Student: A tryptophan in a loop of the target has nanobody side chains gathered around it. The target is a bacterial pentapeptide repeat-containing protein: MFNYFIGLTFLITTSPACAAIYQWFDGDDNGSLWLSNSIVEPYSDLSSEILWWANLENANLHHTNLMFTNLTFANLENANLSSSDLSNANLFNANLENADLAFTNFTGADLQFSDLENANMFYADFTDTNLSNIQNWETSYWLAARYTENTIFPNGMDPTVLGMIELTVPTPGILCMASFSLLLHRRRR

The starting nanobody, numbered sequentially like the target, is: QVQLVESGGGSVQAGGSLRLSCAASGTTSSIKYLGWFRQAPGKEREGVAALRRDGGPTYYADSVKGRFTVSLDNAKNTVYLQMNSLKPEDTALYYCAARARVTTSSGRRIWPDYWGQGTQVTVSA

Predicted complex (target, then binder):
């Protein structure tokens, strides 16, 4: 049975497991619509999408590719983002209250001013992440989350007390050193 | 609830300027974010500029950075969009938006969005 046809003509042909249908939500009932309570399916690819101000409350984004996605001002309250890739995403001022962020990759992401009240960051990777001015981090779960010397923390947050694990940068391999030398001498892209 | 009323739209030639205004009324103390969106014919609605009501950095779409400025007059509950160096690609219906933080009668905290009716901006070559 093609569950993809339940009540609707199948509109998306390349993703056999799910279809993401964005629906505009009119919260003030004035007849103007914008992106609302749309269901974004797990395992989808939303990389580089422009989703600022999106209403993704309760969204199931488990195992989703969100690399480089613009989620500024987005509402992700109660969203399941576990095991997702948010590397280099912009989460400036996002609402992540009660979100499941376990095993999520935040490498290079910007979470400035985001609200993490009661969020779960178990084993999440904050390598080189900007966490300055995050709100309510005292109420959230940070055990085994990863960070580096380049991770920026708000005043008063001590990652070691929270049970976070510092990742040290290993000595670069020979291939990395060769590539670095080439960039210095040849302007390789 | 919150009502938003835009004004200041119109027709200008490329290189011109317009200033949009959006007056908020109703339960405005609940508003946390204010912003501007636009929708060109045949295109999806896109974000233009946003700010926090309590201060902090403004945010702009890449297509308008350096040309548009969003600002807020808290005393008048009015958000502005100053649009300079207008291009034909800026032709769209411009919407004011607000995001509030509200506690429902059941005690649940929610983030309702409010939208204006839009004001037309037309930029001729």
């Amino acid at each position: 049975m093609f569950n993809y046809f339940i009540g609707l003509t199948f509109l998306i042909t390349t993703s056999p497991a799910c279809a993401a249908i964005y629906q505009w939500f009119d919260g003030d009932d004035n007849g103007s619509l914008w992106l609302s309570n749309s269901i974004v399916e797990p395992y989808s690819d939303l990389s580089s999408e422009i989703l600022w101000w999106a209403n993704l409350e309760n969204a199931n984004l488990h195992h989703t590719n969100l690399m480089f996605t613009n989620l500024t001002f987005a509402n992700l309250e109660n969203a399941n983002l576990s095991s997702s890739d948010l590397s280099n995403a912009n989460l400036f001022n996002a609402n992540l209250e009660n979100a499941d962020l376990a095993f999520t990759n935040f490498t290079g992401a910007d979470l400035q001013f985001s609200d993490l009240e009661n969020a779960n960051m178990f084993y999440a990777d904050f390598t080189d992440t900007n966490l300055s001015n995050i709100q309510n981090w005292e109420t959230s779960y940070w055990l085994a989350a990863r960070y580096t010397e380049n991770t920026i923390f708000p005043n008063g947050m001590d990652p070691t007390v929270l049970g976070m694990i510092e990742l040290t940068v290993p000595t670069p391999g020979i291939l990395c050193m060769a590539s670095f030398s080439l960039l210095l001498h040849r302007r390789r892209r | 609830q919150v009502q938003l009323v835009e004004s200041g739209g119109g027709s200008v030639q490329a290189g011109g300027s317009l200033r949009l205004s959006c007056a908020a009324s109703g339960t405005t103390s609940s508003i946390k974010y204010l912003g501007w969106f636009r929708q060109a014919p045949g295109k999806e609605r896109e974000g233009v500029a946003a700010l926090r009501r309590d201060g902090g950095p403004t945010y702009y779409a890449d297509s308008v950075k350096g040309r548009f400025t969003v600002s807020l007059d808290n005393a008048k509950n009015t958000v502005y969009l100053q649009m300079n160096s207008l291009k034909p690609e800026d032709t769209a219906l411009y919407y004011c938006a607000a995001r509030a933080r509200v506690t429902t009668s059941s005690g649940r905290r929610i983030w309702p969005d409010y939208w204006g009716q839009g004001t037309q901006v037309t930029v001729s070559a």

How should I read the comparisons?

Tutor: Every structure is predicted, and every verdict on binding is computed from those structures, not measured. That tryptophan is the target's W53. Each variant is built on the best design so far, the incumbent, and compared with it.

Student: The binder's D113, in CDR3, only grazes the target's W53. What does D113K do?

Tutor: It is expected to reduce affinity sharply. No reliable pose emerges, and so faint a contact doesn't explain why.

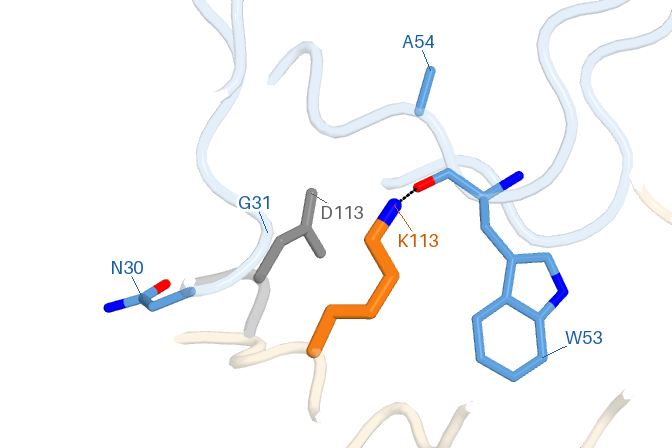
D113K near the target's N30, G31, W53 and A54, with the old side chain gray, the new one orange and target residues blue. These views use one predicted model apiece and draw its polar contacts as dashes; only those that persist from model to model count as bonds in the text.

Student: In CDR3, R99 lies against the target's W53 and hydrogen-bonds to the backbone of W53 and F73. What about R99W?

Tutor: It ranks far lower, with no dependable pose. A rigid indole probably cannot reach those backbone groups as a long, flexible side chain can.

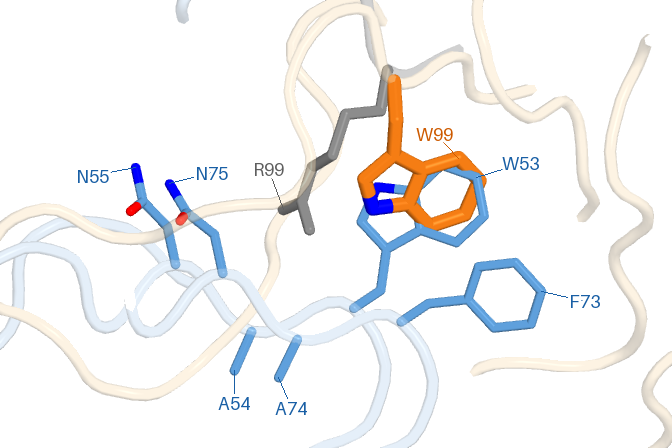
R99W, overlaid on the earlier pose, by the target's W53, N55 and F73.

Student: Back to the binder's D113 and its faint contact with the target's W53: how does D113W fare?

Tutor: Predicted binding is greatly reduced, and the placement is again uncertain. Perhaps aspartate helps shape CDR3.

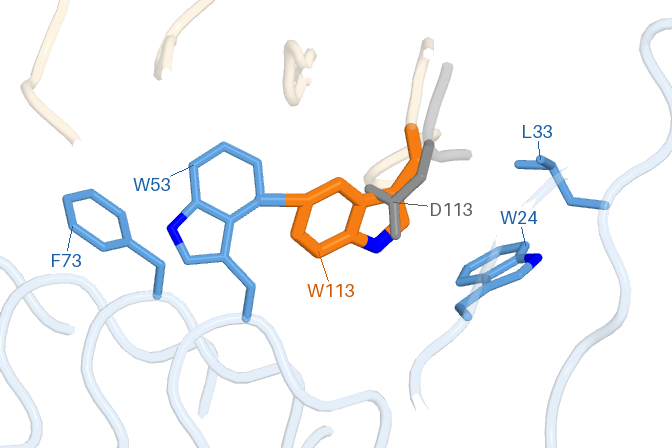
D113W by the target's W24, L33, W53 and F73.

Student: W111 in CDR3 rests on the target's N75 and N95. What happens with W111N?

Tutor: The swap is expected to enhance affinity, so this variant becomes the incumbent. N111 hydrogen-bonds to the target's E77, and a small amide plausibly suits this polar patch better than a large ring. The binder's Y59 also gains packing on the target's F73, while framework F37 leaves the target's W34.

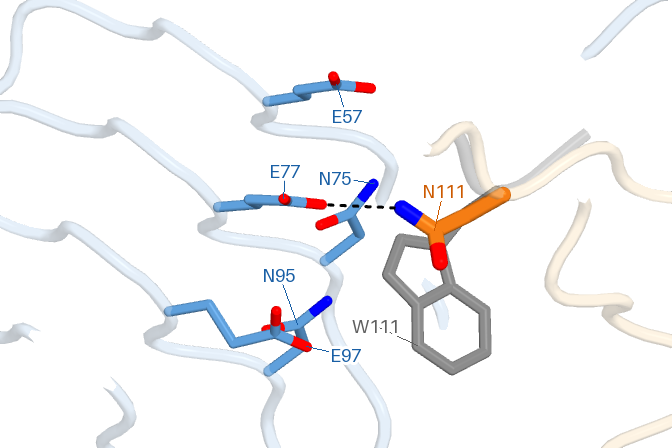
W111N among the target's N75, E77, N95 and E97.

Student: Next come T58V and R101N together. T58 in CDR2 brushes the target's F92, and R101 in CDR3 forms salt bridges with its E77 and E97.

Tutor: Predicted binding is essentially unchanged, and the incumbent stays. Neither new residue keeps a steady contact. The binder's R52 loses its hydrogen bond to the target's N93, while A50 gains packing on the target's W53. Those salt bridges seem dispensable, at least in this pairing.

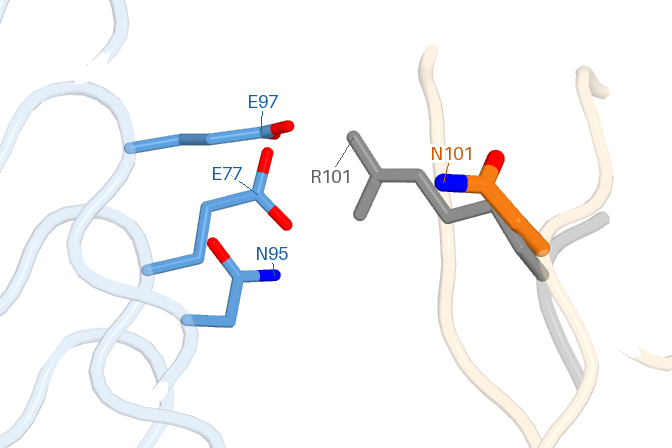
R101N beside the target's E77, N95 and E97.

Student: And L34S with R108L? L34 in CDR1 skims the target's W53, and R108 in CDR3 has no lasting contact.

Tutor: The variant ranks about level and is not kept. S34 still only skims, and L108 finds no stable partner, so both positions look peripheral.

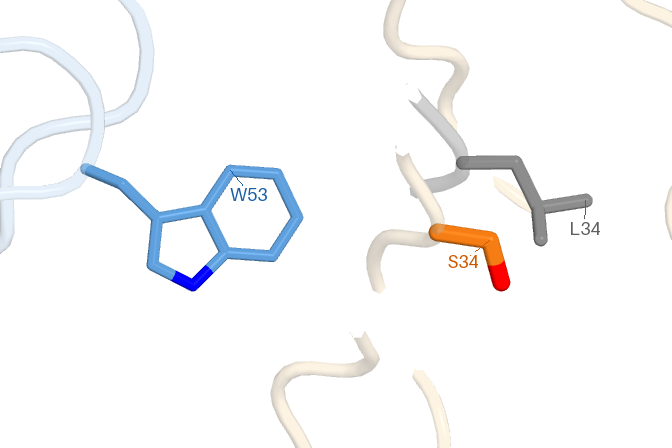
L34S near the target's W53.

Student: The binder's N111 hydrogen-bonds to the target's E77. Does N111Y help or hurt?

Tutor: It is expected to hurt. Tyrosine bonds to the target's E97 instead, and the binder's R101 loses its salt bridge to E77. The longer side chain may fit this polar cluster poorly.

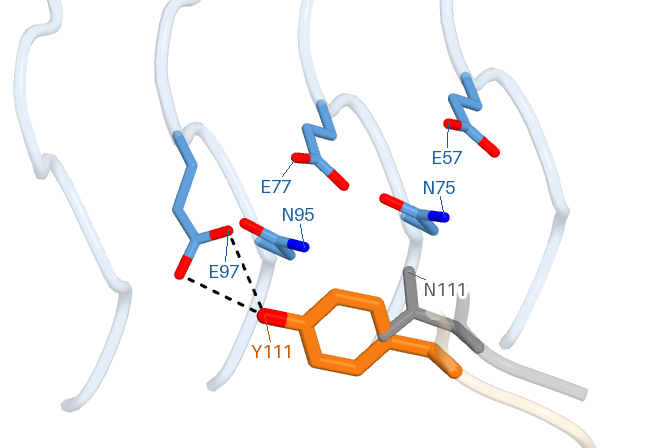
N111Y among the target's N75, E77, N95 and E97.

Student: What if N111I replaces that same E77-bonding asparagine?

Tutor: That also ranks lower. Isoleucine packs on the target's N75, but its side chain cannot hydrogen-bond, and R101's bridge to E77 is lost here too. Polarity probably matters as well as size.

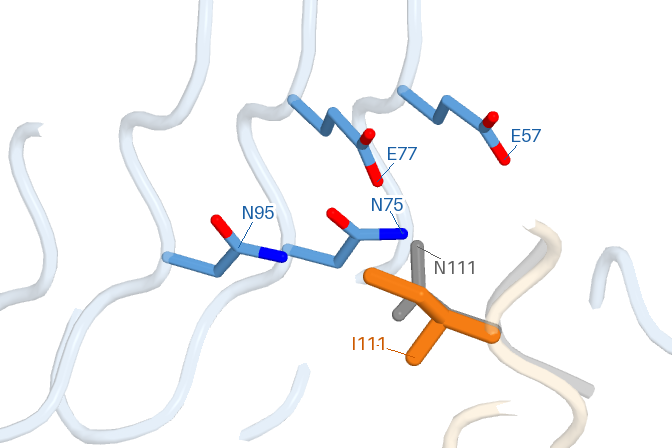
N111I by the target's N75, E77 and N95.

Student: In this incumbent, the binder's D113 hydrogen-bonds to the target's W53. What does D113W do here?

Tutor: It is expected to hurt badly, and no trustworthy pose results. Losing that bond may contribute, but the swap was also very costly when the contact was faint, so a role in loop shape remains plausible.

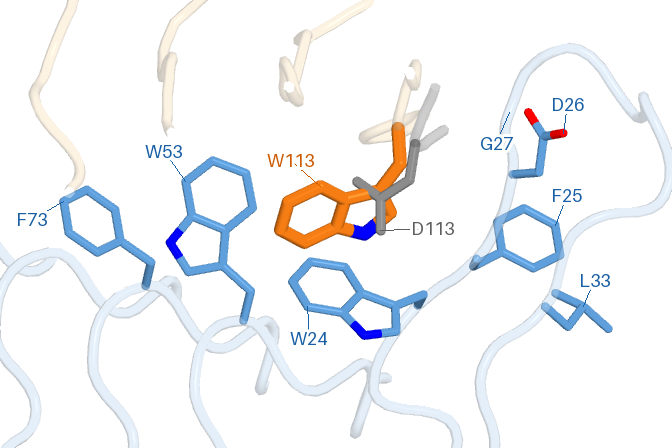
D113W near the target's W24, G27, W53 and F73.

Student: Now Y33S with R99K. Y33 in CDR1 packs on the target's W53 and F73, while R99 lies on W53 and bonds to the backbone of both.

Tutor: Predicted binding is improved, and both swaps carry forward. The pose shifts, with S33 touching F73 and hydrogen-bonding to the target's N93. K99 packs on both rings and keeps the bond to W53's backbone. The binder's A50, R52 and N111 gain packing on the target's W53, F113 and N75, respectively, while Y59 leaves the target's F73 and F92, and D113 loses its hydrogen bond. Slimmer side chains may let the surfaces settle together, though neither swap can be credited alone.

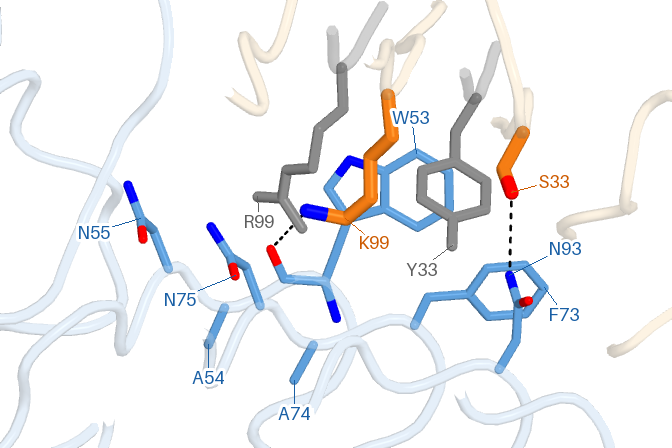
Y33S and R99K around the target's W53, F73 and N93.

Student: In CDR2, L51 grazes the target's F73, and P57 sits on its F92 and F113. How do L51V and P57L do together?

Tutor: The pair is expected to reduce affinity. In a shifted pose, L57 meets the same rings and V51 has no steady contact. Leucine may be too long at 57, but either swap could be responsible.

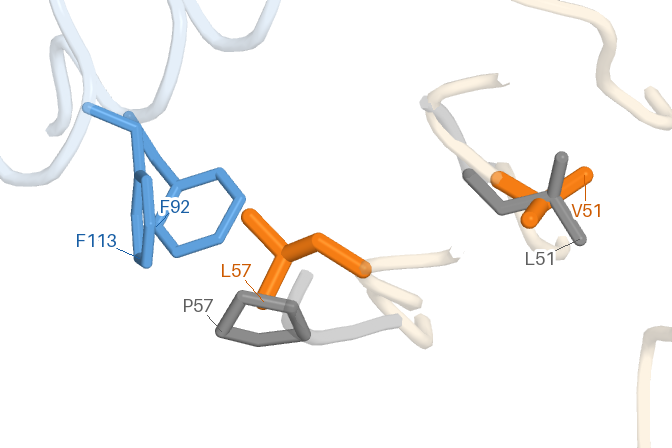
P57L and L51V by the target's F92 and F113, with the old binder overlaid on the new pose.

Student: What about N111W with P112T in CDR3? N111 now touches the target's N75 and hydrogen-bonds to its E77 and N95, while P112 has no regular partner.

Tutor: This variant ranks lower. W111 keeps only the N75 packing, and T112 makes no steady contact. The pose moves, and the binder's R109 loses a salt bridge to the target's E117. The missing hydrogen bonds fit the earlier results at 111, though removing proline may also matter.

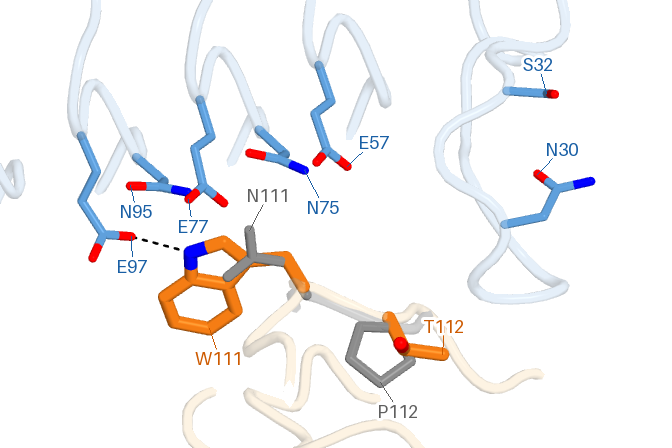
N111W and P112T near the target's N75, E77, N95 and E97.

Student: The binder's L51 is still just brushing the target's F73. What does L51Y bring?

Tutor: Predicted binding is about the same, so leucine stays. Tyrosine makes equally slight contact, although the pose shifts and the binder's S33 reaches the target's W53. Extra bulk here apparently adds little.

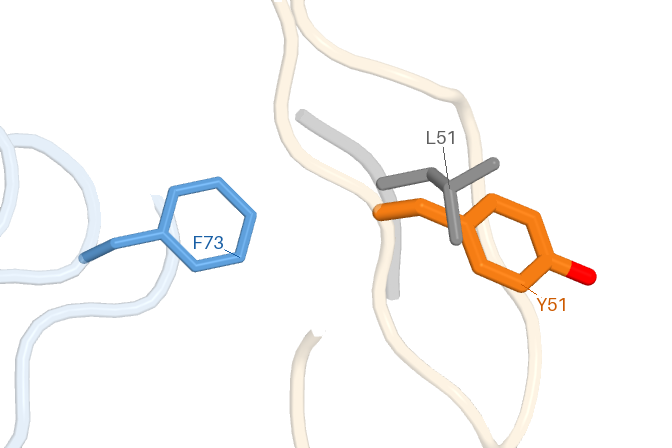
L51Y near the target's F73.

Student: R52 in CDR2 hydrogen-bonds to the target's N93 and packs against N93 and the target's F113. And R52G?

Tutor: Predicted binding is reduced. Glycine merely grazes the target's F73, and the binder shifts, losing R109's bridge to the target's E117. Its D113 and Y114 now meet the target's G27, and Y59 regains the target's F92, but these gains apparently don't replace arginine's reach.

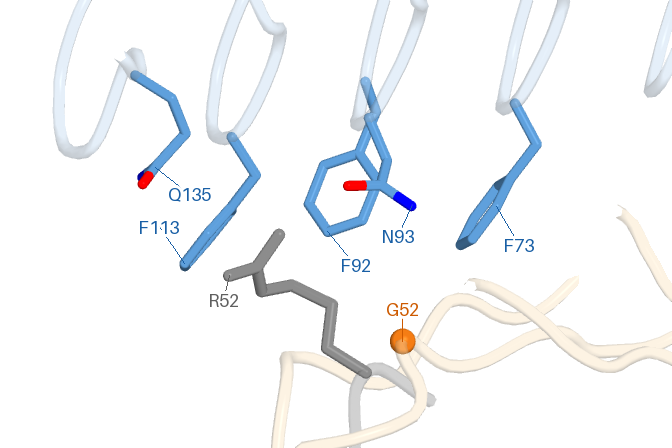
R52G by the target's F73, F92, N93 and F113.

Student: The binder's P57 rests on the target's F92 and F113. How does P57V compare?

Tutor: It is expected to help, and it becomes the incumbent. Valine packs on both rings, and in the shifted pose the binder's Y59 picks up F92. A compact, branched hydrophobe may fit this aromatic patch more snugly than proline.

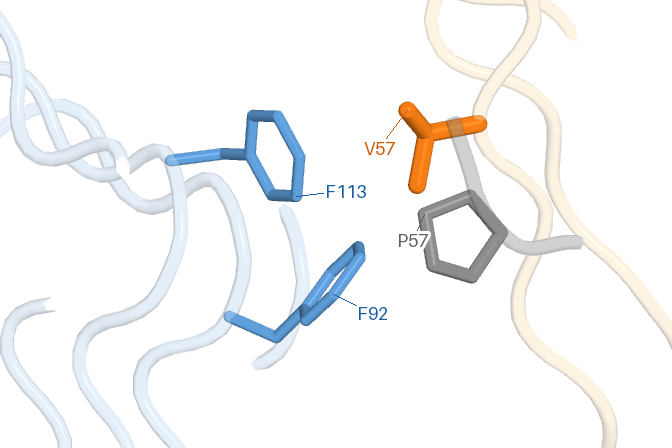
P57V against the target's F92 and F113.

Student: Which design is best overall?

Tutor: The one carrying Y33S, P57V, R99K and W111N, which ranks far higher than the start and has a confidently predicted interface: QVQLVESGGGSVQAGGSLRLSCAASGTTSSIKSLGWFRQAPGKEREGVAALRRDGGVTYYADSVKGRFTVSLDNAKNTVYLQMNSLKPEDTALYYCAAKARVTTSSGRRINPDYWGQGTQVTVSA

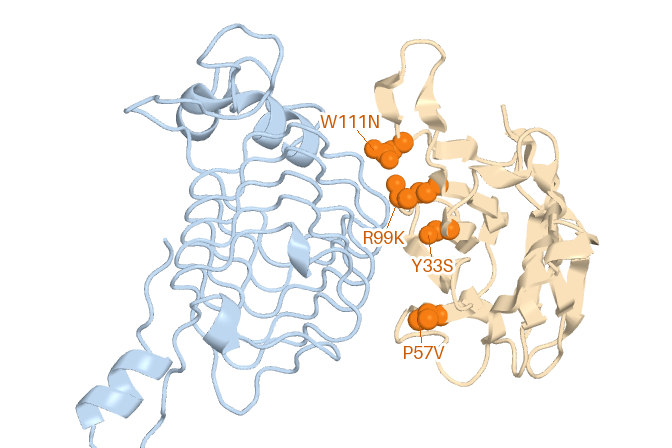
The final complex, with the target pale blue, the binder pale orange and side chains that differ from the start as orange spheres.

Student: So what does this target want from a binder?

Tutor: The predictions favor covering its aromatic rings and hydrogen-bonding to the polar groups beside them. The target's W53 is central, surrounded by the binder's F37, A50, A97, K99 and W115. Position 99 suits a long, flexible donor that reaches W53's backbone, with lysine favored in combination with serine at 33. The binder's S33 and R52 bond to the target's N93, while V57 and Y59 cover its F92, with V57 also on its F113.

At the target's acidic patch, the predictions favor a small polar asparagine at binder position 111. The neighboring R101 and R109 supply salt bridges, though R101 appears replaceable. They favor keeping the binder's D113, and avoiding lysine or tryptophan there, tryptophan at 99, glycine at 52, and aromatic or greasy side chains at 111.